Reading the interface of a minibinder for a glutaredoxin domain

The starting design is a helical minibinder of 94 residues, modelled against a glutaredoxin domain-containing protein from Actinomycetota.

Target: MPGRFTGRRGQTEPMATGSEVIVYWRPGCGFCHKLFQRFDRAGIERTERNIWEDPEARAYLRTVTGGNETVPTVVVGGQVLVNPRPEEVVALVELGL

Starting design: SGGERRELRKLRRKVRRILKLASRAANFIYERRGSLSRESVRLVRRARRMSREVKRMLRRGDDPRRAMRRLQEVISLLRTILLRGMSPLFVRNQ

Backbone model:
Amino acid sequence: MPGRFTGRRGQTEPMATGSEVIVYWRPGCGFCHKLFQRFDRAGIERTERNIWEDPEARAYLRTVTGGNETVPTVVVGGQVLVNPRPEEVVALVELGL
Amino acid sequence: SGGERRELRKLRRKVRRILKLASRAANFIYERRGSLSRESVRLVRRARRMSREVKRMLRRGDDPRRAMRRLQEVISLLRTILLRGMSPLFVRNQ
């Protein structure tokens, strides 16, 4: 299932070094676990935000998904990717996009 | 020289690997072309055509240095398209 292209939302301004990979997820999410497995095989470091435990993460997710809180949602290189295929995210990360 | 041939074979393998990634990224953007400006749609179509050209260059045995330069242009186009997604027109899925 292709993820939704929501455009780049405000250049991510992390702690001073390149773009971060942030994954919004929740327990029981099979697609989230498949994504994490693929990231582990690729050696992709990321911040995992569990929306059931983090009200700010959940509020942000609602904002960028238009209220439906779809997971996994990946923020990378200023792009918000709603339920992307793992290989799509890996390609963007490995190309530095 | 034998050293040069080895380095060119390594570069050819690298070009193939990166081409696979670039093709996936281009297809990802193309599948979402309904959310792109007309200009960005033209750019992603160009990126896809250029990716096919790189594939043909590899099949023909062209100089992998030329293939890599063309592939870098593909990646630059993809980066341009993604950076435009930060414009006010694309914030919050607009």

From the binder's first helix, L21 rests on target A91 and L95, and F28 on target L81 and E88. Binder R24, E31 and R32 form salt bridges with target E87, R85 and E88, respectively. From the third helix, I75 meets target L95, while L78, R79 and L82 gather around target L97.

Every structure and outcome here comes from computed predictions of the interface, with no affinity measured. Each mutant alters the binder and is compared with the working design, the best so far.

Q: What happens with L to I at position 21?

A: The mutant comes out far behind in the prediction. Leucine lies against target A91 and L95, but isoleucine yields no reliable pose. Both are greasy, so shape probably matters: isoleucine branches closer to the backbone.

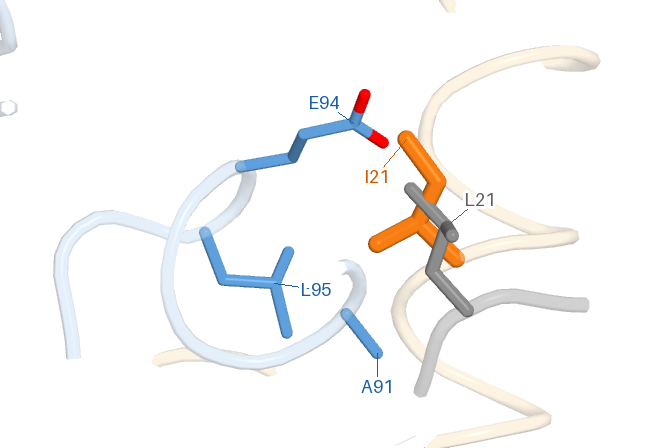
L to I at 21 beside target A91, E94 and L95, with the old side chain gray, the new orange and target residues blue. Here and below, any dashes link polar atoms that lie close in one sampled model; the text counts only contacts that most of the models share.

Q: How about G to R at position 85 together with R to L at 92?

A: The prediction puts this pair far behind. Where glycine only grazes the target, the new arginine bridges to target E88 but also approaches the positive target R85, and the binder sits differently. Position 92 makes no lasting contact either way. Neither mutation can be blamed separately.

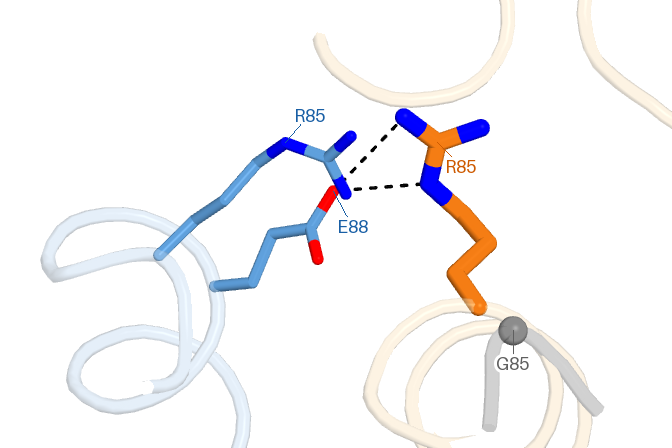
G to R at 85 near target R85 and E88, with the old binder laid onto the new pose.

Q: What does R to Y at position 79 do?

A: It comes out far behind in the prediction. Arginine hydrogen-bonds to the backbone of target G96 and leans on target L97; tyrosine gives no dependable pose. A rigid ring may be unable to do both jobs.

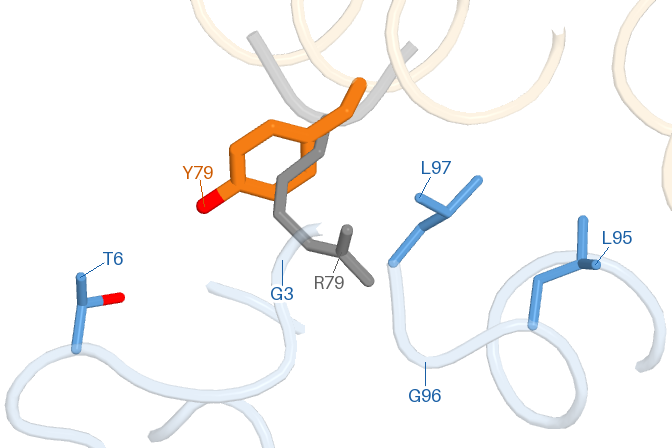
R to Y at 79 with target L95, G96 and L97.

Q: And R to Q at position 92?

A: The mutant comes out about level. Neither loop residue holds a steady contact, which may explain the tolerance, although the pose shifts and binder R79 loses its hydrogen bond to target G96.

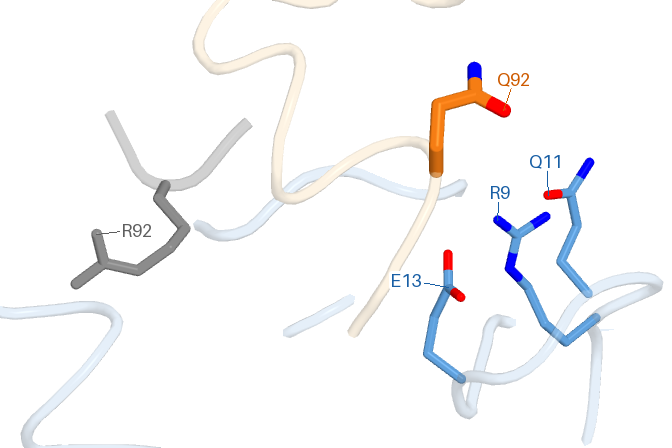
R to Q at 92 with target R9, Q11 and E13, the old binder laid onto the new pose.

Q: What follows from M to L at position 86?

A: The prediction is essentially unchanged. As the pose shifts, this loop position trades a faint touch on target R8 for one on target Q79, apparently contributing little either way.

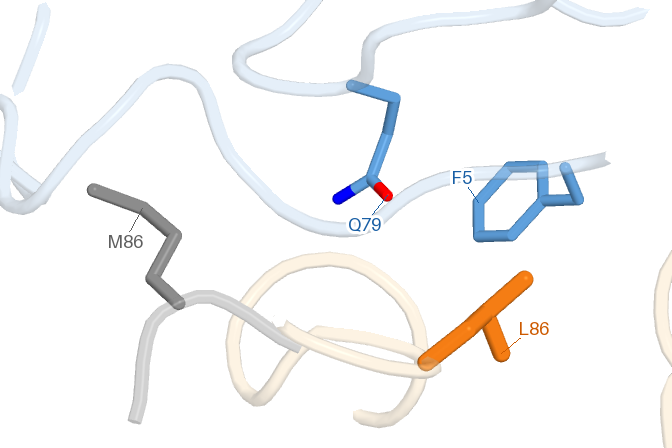
M to L at 86 with target F5 and Q79, the old binder laid onto the new pose.

Q: How does F to L at position 28 fare?

A: It comes out ahead in the prediction and becomes the working design. Leucine keeps the ring's contacts with target L81 and E88 and adds target L92. The pose shifts, settling binder R24 against target E87 and E88, and binder R32 against target L81. The smaller side chain may let the helix seat more snugly.

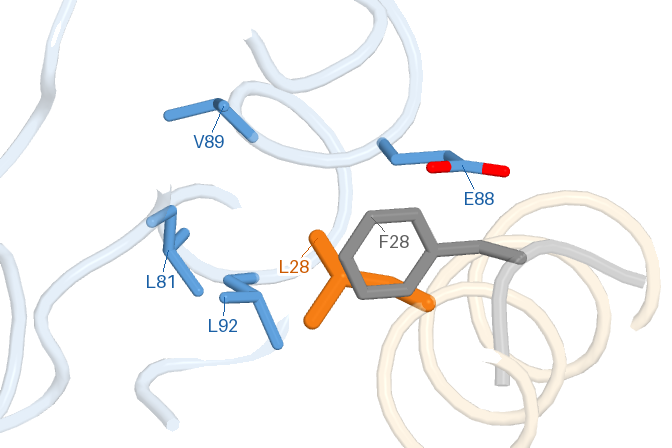
F to L at 28 among target L81, E88, V89 and L92.

Q: What about L to K at position 21 with R to Y at 32?

A: Together they come out far behind in the prediction. The old residues touch target A91 and L95, and target L81, respectively; the mutant has no trustworthy pose. Lysine may suit that nonpolar patch poorly, but the two effects cannot be separated.

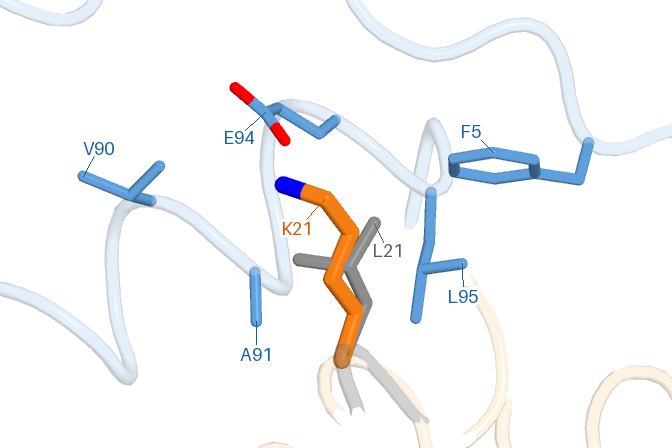
L to K at 21 near target A91, E94 and L95, with the mutant laid onto the earlier pose.

Q: What happens with L to A at position 78?

A: This mutant comes out behind in the prediction. Leucine presses against target L97, whereas alanine only brushes target L95 in a different pose. A methyl group seems too short to maintain the packing.

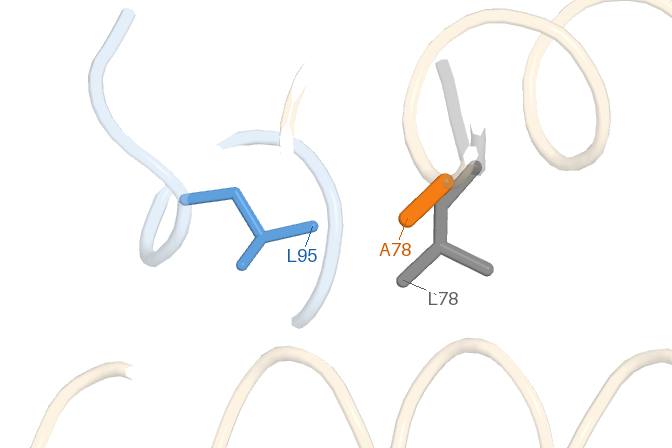
L to A at 78 near target L95, with the old binder laid onto the new pose.

Q: How about R to K at position 24 with L to S at 83?

A: The pair comes out ahead in the prediction, and both mutations are carried forward. Lysine keeps arginine's contacts with target E87, E88 and A91 without its closeness to the positive target R38. Position 83 has no stable contact before or after. Binder P88 and V91 gain contacts with target V80 and V82, while binder R32 loosens from target L81 and binder R92 nears target R85. Reduced repulsion at 24 could help, but neither mutation is tested alone.

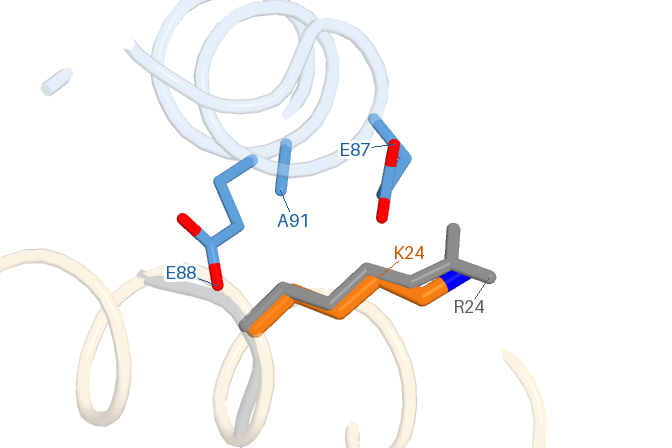
R to K at 24 beside target E87, E88 and A91.

Q: What does L to A at position 82 do?

A: It lands far behind in the prediction. Leucine nestles against target Q79 and L97, and its backbone hydrogen-bonds to that glutamine. Alanine merely skims target Q79, and several binder contacts with target E88 and V80 vanish, despite a new hydrogen bond from binder R79 to target L95. The larger side chain probably holds the backbone in place.

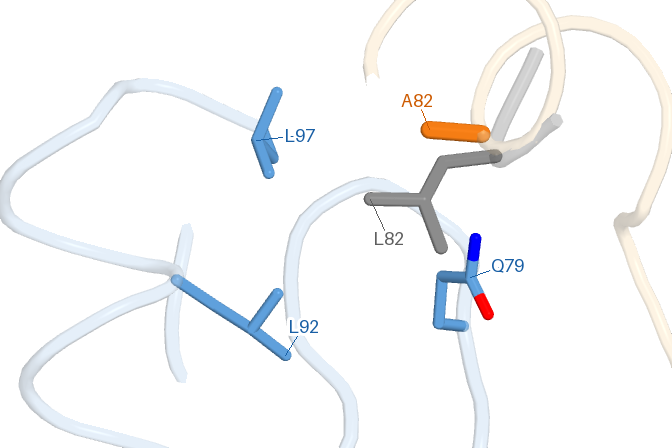
L to A at 82 with target Q79, L92 and L97.

Q: And R to D at position 32?

A: The prediction places it far behind. Arginine now only lightly touches target L81, V82 and P84, yet aspartate gives no convincing pose. Those contacts explain little; repulsion from target E88, the arginine's original partner, is one possibility.

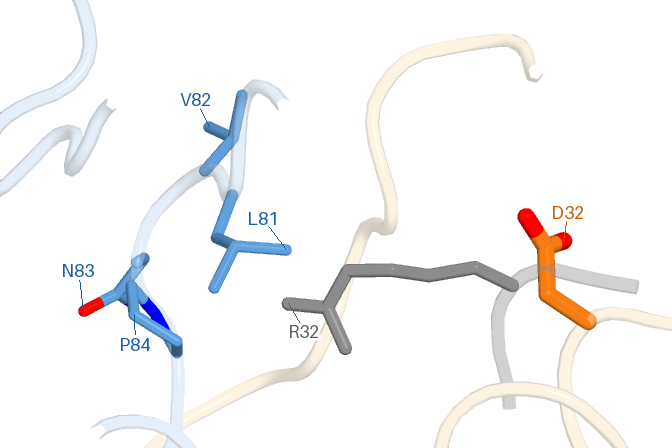
R to D at 32 near target L81, V82, N83 and P84.

Q: What follows from I to K at position 75?

A: The mutant comes out far behind in the prediction. Lysine still contacts target L95, as isoleucine does, but binder R79 loses its hydrogen bond to target G96. That bond also disappears in the level glutamine mutant at 92, so charge beside a greasy residue seems the likelier cost.

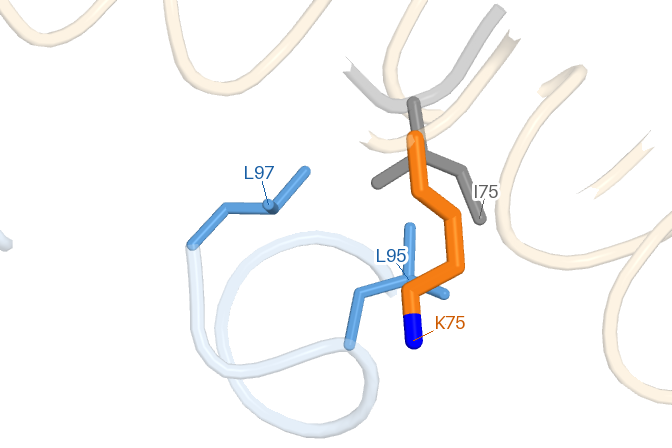
I to K at 75 beside target L95 and L97.

Q: How does L to E at position 28 fare?

A: Far behind is where the prediction leaves it. Leucine fits among target L81, E88 and L92, while glutamate produces no reliable pose. An acid between two leucines and another acid would plausibly suffer both burial and repulsion.

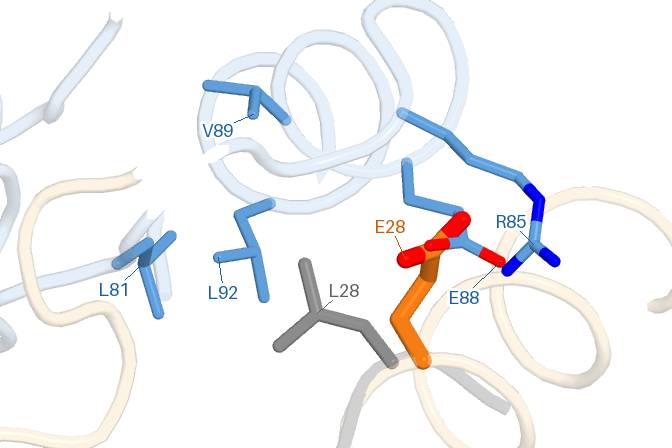
L to E at 28 near target L81, E88 and L92, with the mutant laid onto the earlier pose.

Q: What does L to I at position 21 do in the present working design?

A: Again it comes out far behind in the prediction. Leucine's contacts with target A91 and L95 give way to an uncertain pose, reinforcing the inference that shape matters here.

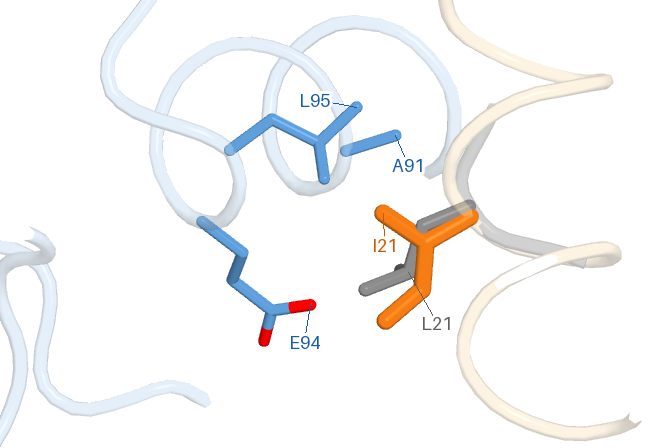
L to I at 21 with target A91, E94 and L95.

Q: What about K to I at position 24?

A: It comes out ahead in the prediction and joins the working design. Isoleucine touches the same target E87, E88 and A91, although binder N27 loses a hydrogen bond to target E88. The contacts do not explain the gain, but nonpolar packing against alanine and the glutamates' carbon stems may matter more than charge.

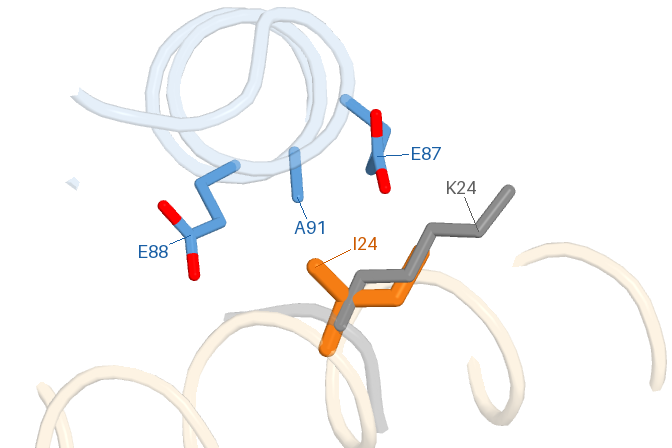
K to I at 24 beside target E87, E88 and A91.

Q: What happens with R to H at position 92?

A: The two come out about even. Arginine lies against the like-charged target R85, while histidine just grazes target V82. Lost packing may offset relieved repulsion.

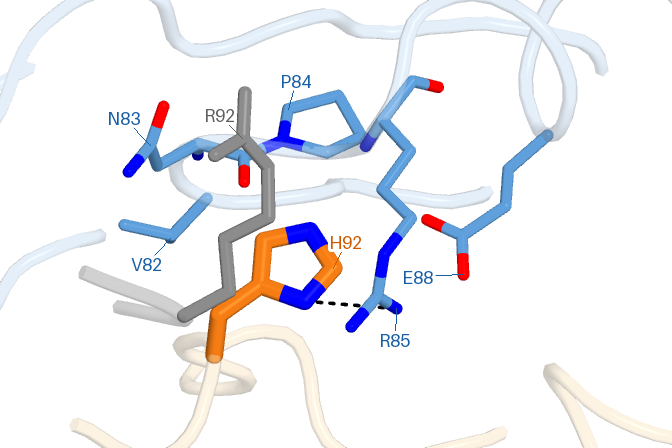
R to H at 92 near target V82 and R85, with the old binder laid onto the new pose.

Q: And L to F at position 89?

A: The prediction shows little change. Leucine skims target V80, L81 and V82; phenylalanine rests on target V64, and binder R32 regains its salt bridge to target E88. These additions bring no clear advantage, so leucine stays.

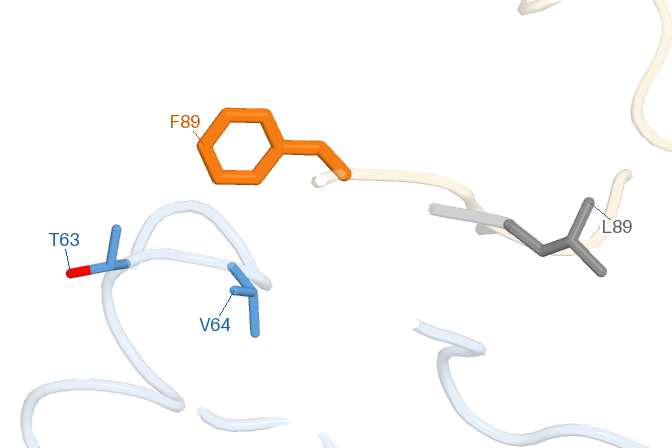
L to F at 89 near target T63 and V64, with the old binder laid onto the new pose.

The best design overall carries I24, L28 and S83. It comes out far ahead of the start in the prediction, with a confidently modelled interface.

Final design: SGGERRELRKLRRKVRRILKLASIAANLIYERRGSLSRESVRLVRRARRMSREVKRMLRRGDDPRRAMRRLQEVISLLRTILSRGMSPLFVRNQ

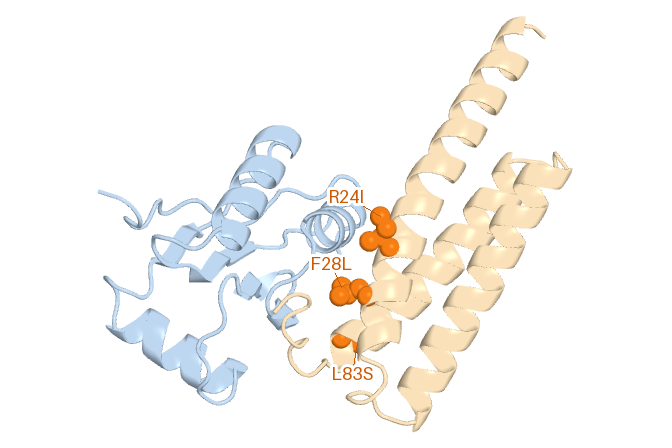
The final complex, with the target pale blue, the binder pale orange and side chains that differ from the start as orange spheres.

The predictions favor nonpolar side chains fitted to the target's last helix and neighboring strand. On the binder's first helix, that means leucine at 21 against target A91 and L95, isoleucine at 24 over target E87, E88 and A91, and leucine at 28 against target L81 and E88. On the third helix, they favor isoleucine at 75 for target L95, leucines at 78 and 82 for target L97, and arginine at 79 reaching the target's terminal backbone.

They disfavor isoleucine at binder position 21, acids at 28 or 32, lysine at 75, tyrosine at 79 and alanine at 78 or 82. Binder loop positions 86, 89 and 92 tolerate the single mutations tried, without a predicted gain.